The target is the bacterial large ribosomal subunit protein uL5: MERLKVEYKNKIVPALKKQFNMTSAMQVPRLEKITLSMCMKEAVTNSKIVGQAAEELTAIAGQKAVVTKAKKAISNFKLRQGLPIGCRVTLRGERMWTFLERFINIAVPRVRDFRGLPTRGFDGYGNYNMGLKEQIVFPEINYEKVAKVQGMNITICTSAKNDAEGKALLEALGMPFRK

The starting binder is a 70-residue minibinder: GEPLTEEDMEVIMQFLVLNADDDDDDRKGINDPDSPTFEAQLVVMFMLPLGMSRRRARRRARAFLRLLRQ

The two are predicted to dock like this:
Amino acid sequence: MERLKVEYKNKIVPALKKQFNMTSAMQVPRLEKITLSMCMKEAVTNSKIVGQAAEELTAIAGQKAVVTKAKKAISNFKLRQGLPIGCRVTLRGERMWTFLERFINIAVPRVRDFRGLPTRGFDGYGNYNMGLKEQIVFPEINYEKVAKVQGMNITICTSAKNDAEGKALLEALGMPFRK
Amino acid sequence: GEPLTEEDMEVIMQFLVLNADDDDDDRKGINDPDSPTFEAQLVVMFMLPLGMSRRRARRRARAFLRLLRQ
């Protein structure tokens, strides 16, 4: 069992139950999924770059990433149905816990000018969204093979009912939020 | 509504990547286009990189979602 998942079950659940005065451990927010995504504006003209980004995202996640395609034509964006626009991967279970530990302990310390994770990333429903400007903070990325330093989006979905519980969950797991 | 800037378009493209292809197995909650968390995610995505207020981000998000639903 992944170290962070063990800590969640043994230490974090009891602590959050006490902090929020919950009557049952089942009320304690759970980590449900983490979605990683990359958007490539250049994908309109160069499909090779989408494939390369999907390979990078697969390496970061430890699970095969999917190329995402536009659902509808939107003329303002020069998008048409079926056009590749980026890639994403959704992590659950053990892969989710493994990724989160690597993210907190390895990737975050490598972020340039890190001043803490913004609290504005919570959506009002306990889910957290953040961007990374450089995928190269992940050790899985081979710097020599990077065609372009690429931003990515990380979305953490929880069972929390509000942002206070969601933040407390992620903070207890080790997410270094800005004061 | 308000006209969308190039920066707004980058945020919207990121949101579309997250939600545009449903070959993933789960559309419940945050990925459900009829859920309030769907709009809330887009609002947050406008607020983070562009530094815009939640009120402005909500207006932009609603304007785009209206287009998407046409």

The site spans the target's strands and nearby loops. The binder's first helix lies against target Cys39, Phe77 and Ile85, an acidic loop faces target Arg88 and Arg92, and the second helix covers the target from Arg120 to Tyr125. The third helix reaches target Lys72 and Ile74. All structures and binding outcomes here are computed, not measured. Each variant is compared with the parent sequence, the best design up to that point.

Do I12Y, P36M and M45I together leave binding intact? No, they are predicted to impair it severely. In the parent sequence, binder Ile12 rests against target Phe77, binder Pro36 against target Tyr125, and binder Met45 grazes target Asn129 and Asn153. The variant cannot be placed reliably on the target, so no single swap can be blamed. All three are dropped.

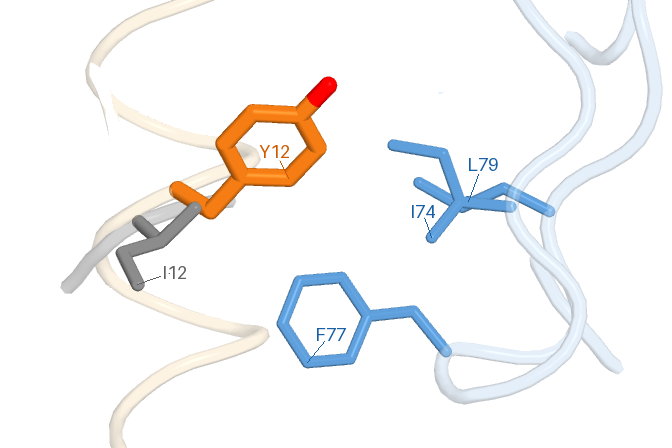
I12Y near target Ile74, Phe77 and Leu79, with the old side chain gray, the new one orange and target residues blue. Each close-up shows one of several predicted models, with close polar atoms joined by dashes; the discussion ignores those that don't recur across predictions.

Are D21S, D24T and A40L bad news for binding? Yes, predicted binding weakens, and they are discarded. Binder position 21 loses its backbone hydrogen bond to target Arg88, and binder Thr24 makes no lasting contact. Binder Ala40 sat against target Asp123 and Tyr125, whereas leucine only brushes Asp123. Removing acids beside a basic patch, or crowding a small residue's place, could each be responsible.

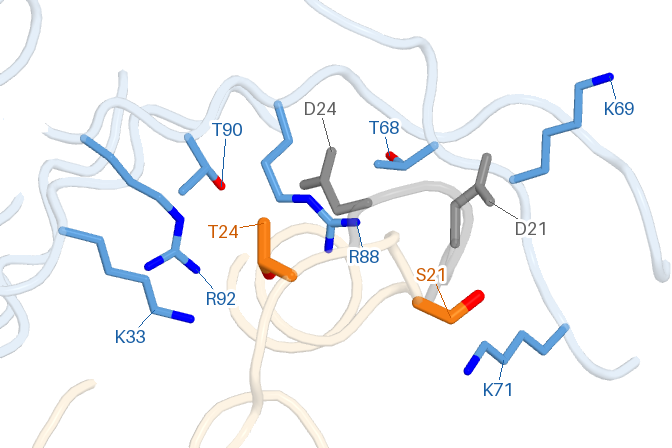
D21S and D24T near target Lys71, Arg88, Thr90 and Arg92.

How should the M9Q variant rank against the parent sequence? About level in predicted binding, so it is not adopted. In the binder's first helix, glutamine lies against target Phe77 as methionine did, suggesting that this contact tolerates a polar tip.

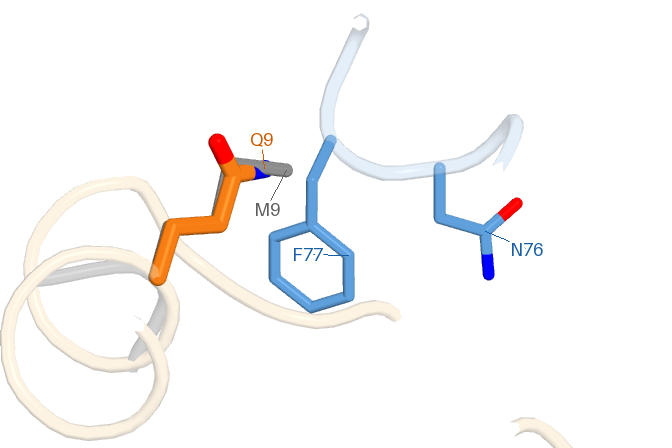
M9Q beside target Asn76 and Phe77.

How does P49K look for binding? Very promising: predicted binding improves greatly. Pro49, in the binder's second helix, had no lasting target contact, while lysine hydrogen-bonds to target Asn153. Nearby, binder Gln41 gains a hydrogen bond to target Asp123, and binder Leu48 meets target Asn129. Proline disrupts helices, so its removal may help alongside the new bond. This variant becomes the parent sequence.

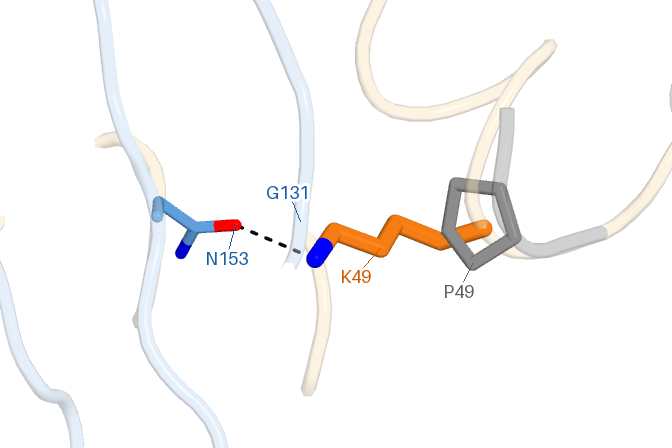
P49K with target Gly131 and Asn153.

Would I12T, A20S and Q41M hurt the binder's grip? No, it is expected to hold about steady. Binder Thr12 sits closer against target Phe77, and binder Ser20 adds a hydrogen bond to target Arg88. Binder Met41 trades glutamine's hydrogen bonds with target Asp123 and Asn129 for packing against them and their neighbors. Gains and losses may cancel, and the parent sequence stays.

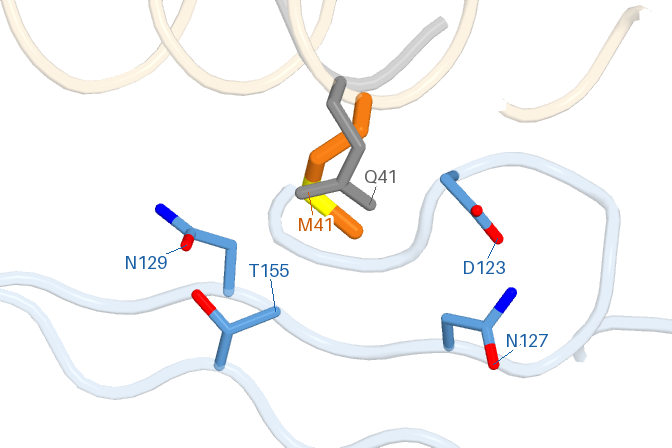
Q41M among target Asp123, Asn127, Asn129 and Thr155.

Do M45F and L68Y leave binding intact? Yes, and they are predicted to improve it. Binder Met45 only skimmed target Asn129, while phenylalanine settles against target Asn153. In the binder's third helix, Tyr68 keeps leucine's backbone hydrogen bond to target Lys72 and its contact with Ile74, and now also leans on Lys72. The broad rings plausibly cover more surface, though the loop's salt bridges also rearrange and neither swap is tested alone. Both are carried forward.

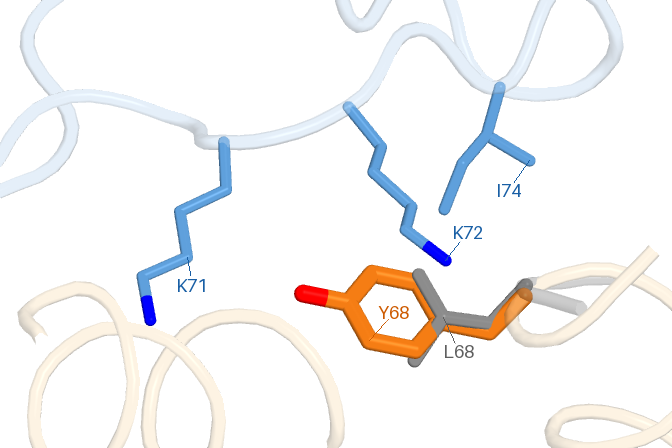
L68Y beside target Lys71, Lys72 and Ile74.

Are L18Q, D21E and Q41T bad news for binding? No, the prediction is neither good nor bad, and they are not kept. Binder Leu18 lay against target Thr35 and Thr155; glutamine stays there and adds hydrogen bonds to target Thr35, Ser37 and Thr155. However, binder Glu21 touches target Arg88 without aspartate's salt bridge, and the short binder Thr41 loses the hydrogen bonds to target Asp123 and Asn129. These losses may offset the gain.

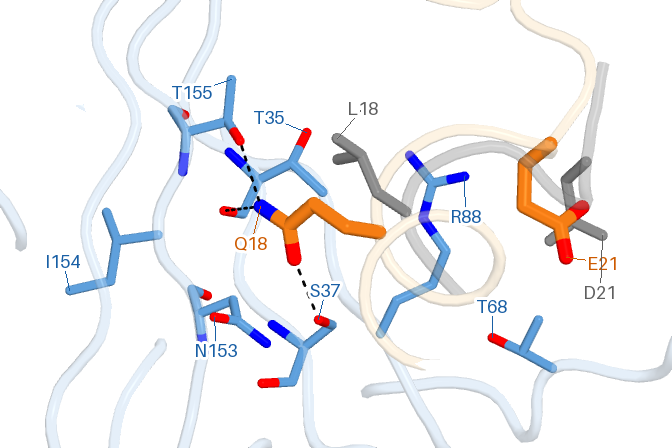
L18Q and D21E near target Thr35, Ser37, Arg88 and Thr155.

Where should the variant with L18Y, D22S and Q41H rank? Far below the parent sequence in predicted binding, so it is dropped. Binder Leu18 had rested on target Thr35 and Thr155, binder Asp22 paired with target Lys71, and binder Gln41 bonded to target Asp123 and Asn129. No dependable bound structure emerges. Tyrosine may be too bulky against the strands, but the cause is unresolved.

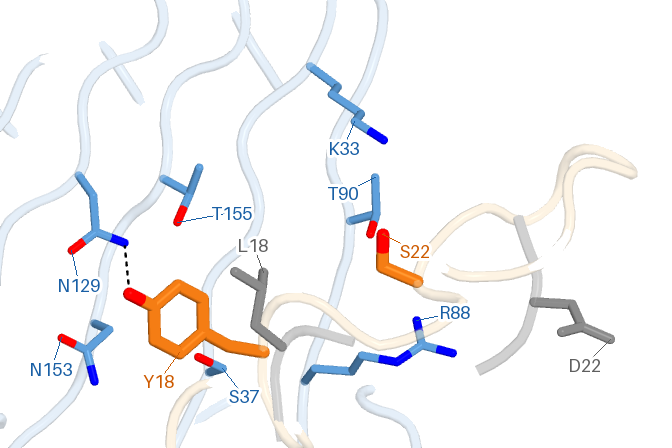
L18Y and D22S near target Ser37, Arg88, Asn153 and Thr155.

How do E10Y, A20R and D22E look for binding? Very poor: predicted binding falls sharply, and the parent sequence stands. Binder Tyr10 gains a hydrogen bond to the backbone of target Cys39 but loses glutamate's salt bridge to target Lys41. Binder Arg20 finds no stable partner, and binder position 22 switches its salt bridge from target Lys71 to Arg88. Losing an acid and adding a base probably suits this positively charged surface badly.

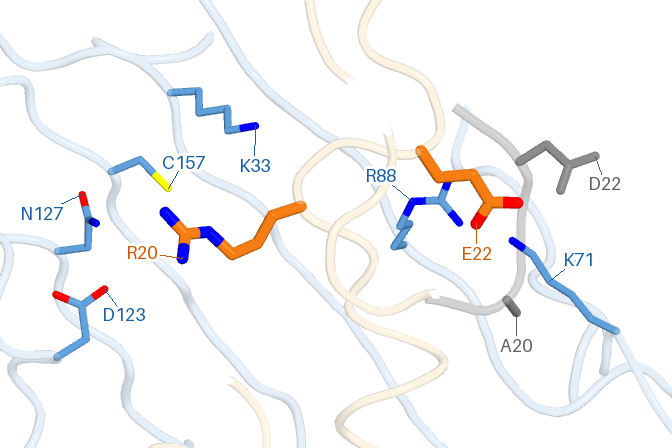
A20R and D22E near target Lys33, Lys71 and Arg88, with the old binder laid onto the new pose.

Would M9Q with T37V hurt the binder's grip? No, modelled binding holds about steady, and the pair is set aside. Binder position 9 still meets target Phe77. In the binder's second helix, Val37 lies against target Tyr125 just as threonine did, as might be expected from their similar shapes.

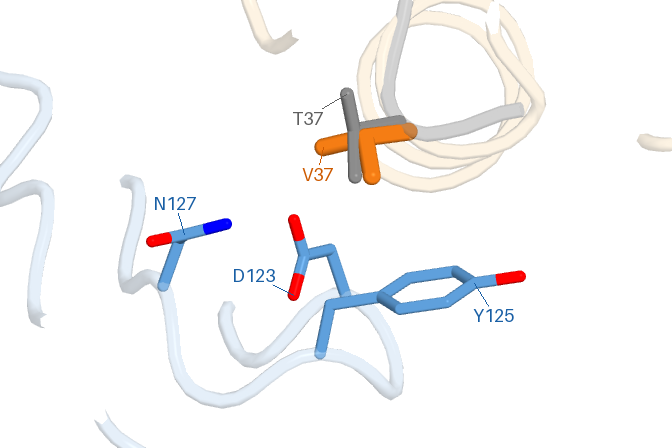
T37V near target Asp123, Tyr125 and Asn127.

Does D21E alone leave binding intact? Yes, essentially untouched in the prediction. The longer acid in the binder's loop keeps the packing and salt bridge with target Arg88 and reaches target Thr90 with a hydrogen bond. That extra bond brings no evident benefit, so the parent sequence is unchanged.

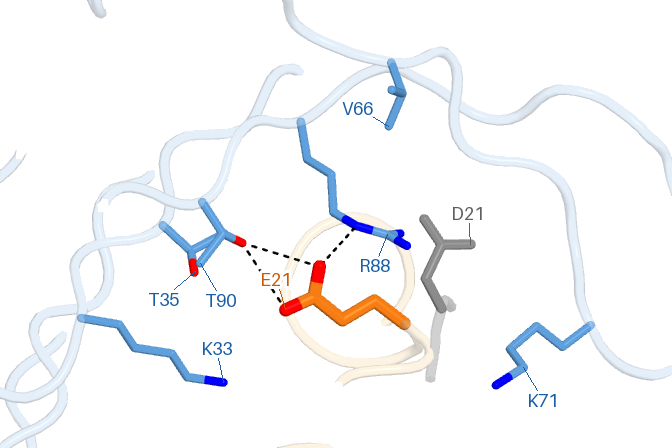
D21E near target Lys71, Arg88 and Thr90.

Is M9L bad news for binding? Yes, predicted binding weakens, and the swap is rejected. Binder Leu9 touches target Phe77 as methionine did, so the local contact does not explain the result. Farther away, binder Asp21 loses packing with target Arg88, and binder Asp23 loses its salt bridges to target Lys33 and Arg92. The branched side chain may shift how the binder sits.

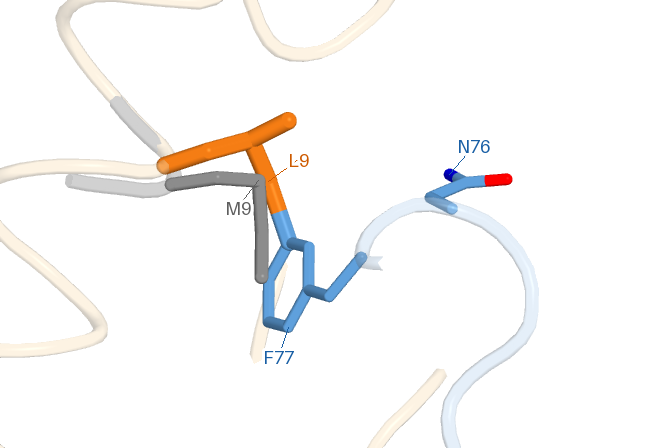
M9L beside target Asn76 and Phe77.

How should the variant with L18Q, D21E and T37V rank? Above the parent sequence in predicted binding, and it takes that role. Binder Gln18 again adds hydrogen bonds to target Ser37, Thr155 and the backbone of Thr35, a polar patch that leucine could not bond with. Binder Glu21 touches target Arg88 without a salt bridge, and binder Val37 stays against target Tyr125.

D21E and T37V brought no gain earlier, which points toward Gln18, perhaps helped by keeping binder Gln41 this time. That remains an inference, since L18Q is never tested alone.

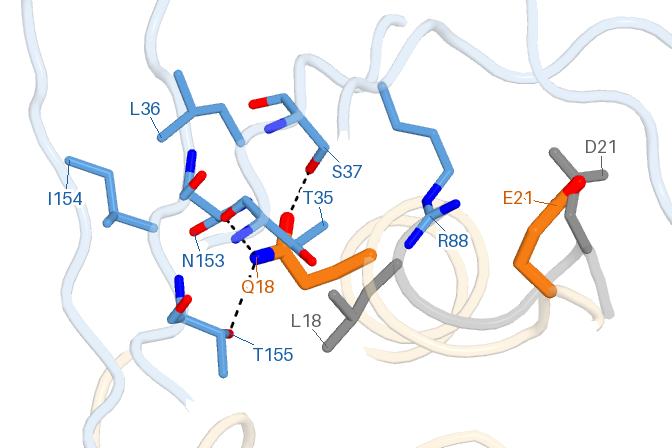
L18Q and D21E with target Thr35, Ser37, Arg88 and Thr155.

How does V17E look for binding? Poor: predicted binding deteriorates, so valine stays. Val17, in the binder's first helix, nestles among target Cys39, Thr68, Ile85 and Gly86. Glutamate keeps these contacts and adds hydrogen bonds to target Thr68 and the backbone of Cys87. Burying a charge in this fairly nonpolar spot probably costs more than the bonds repay.

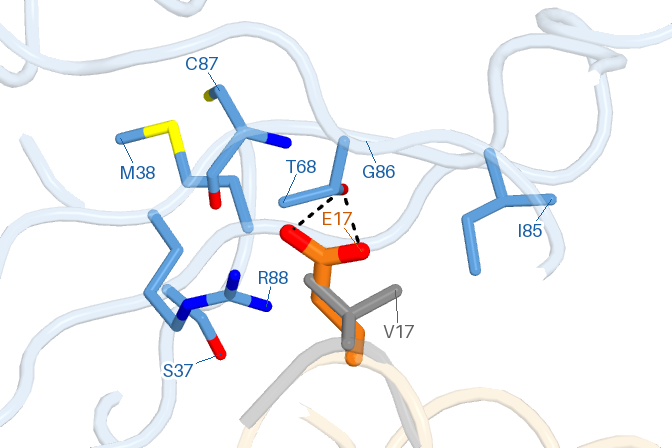
V17E among target Ser37, Thr68, Ile85, Gly86 and Cys87.

Would L4N hurt the binder's grip? No, it is expected to hold about steady, and the swap is not taken up. Leu4, in the binder's opening loop, rested against target Phe77, and asparagine lets go. Binder Ile12 now meets that ring, which may compensate.

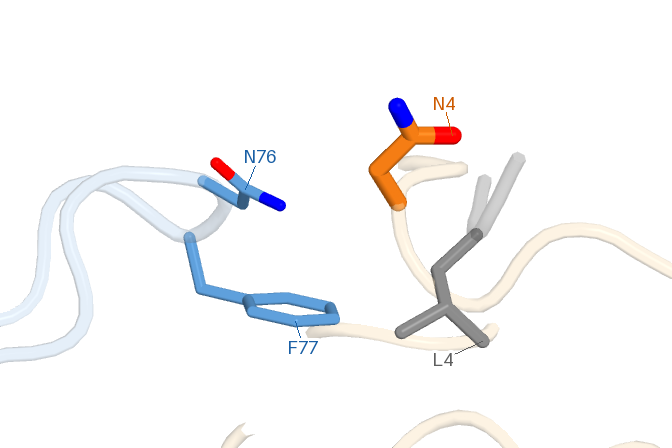
L4N near target Asn76 and Phe77.

Does M9Q leave binding intact in the current parent sequence? Yes, predicted binding is again essentially unchanged, and methionine remains. Binder Gln9 keeps the contact with target Phe77, joined by binder Ile12. A flexible, unbranched side chain seems sufficient here.

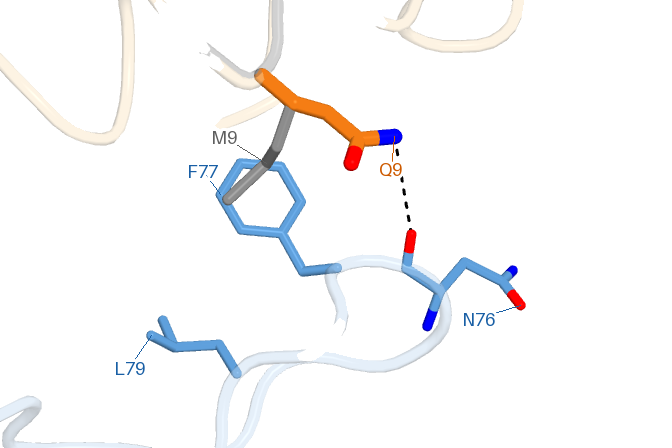
M9Q near target Asn76, Phe77 and Leu79.

The best design carries L18Q, D21E, T37V, M45F, P49K and L68Y, and is predicted to bind far better than the starting binder: GEPLTEEDMEVIMQFLVQNAEDDDDDRKGINDPDSPVFEAQLVVFFMLKLGMSRRRARRRARAFLRLYRQ

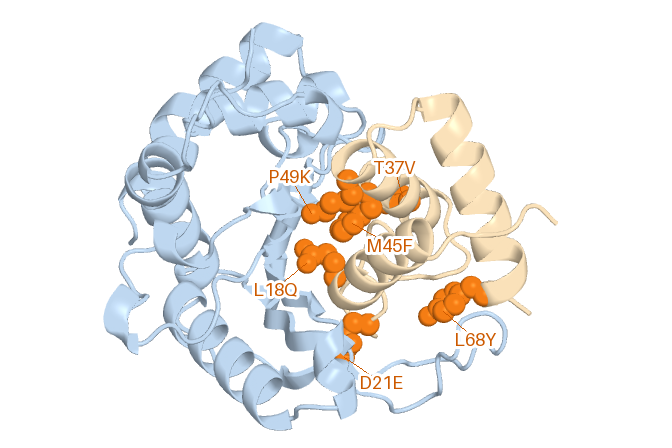
The whole final complex, with the target pale blue, the binder pale orange and side chains that differ from the start as orange spheres.

For this target, the predictions favor hydrogen-bonding side chains over the polar strands. The clearest case is lysine in place of proline at binder position 49, reaching target Asn153. Glutamine at binder position 18, facing target Thr35, Ser37 and Thr155, has more tentative support. Aromatic rings at binder positions 45 and 68 are favored as a pair, against target Asn153 and target Lys72 and Ile74 respectively.

The predictions also favor a compact nonpolar residue at binder position 17, and methionine or glutamine at binder position 9 beside target Phe77. Acids at binder positions 10 and 21 to 23 complement the target's lysines and arginines, while the best design keeps Ala40, Gln41, Val44 and Leu48 along the target's Arg120 to Asn129 stretch.

Avoid glutamate at binder position 17 and leucine at 9, each of which weakens predicted binding alone. Removing acids, adding arginine at binder position 20, or introducing bulk at binder positions 12, 18 or 40 also warrants caution, though that evidence comes only from combined swaps.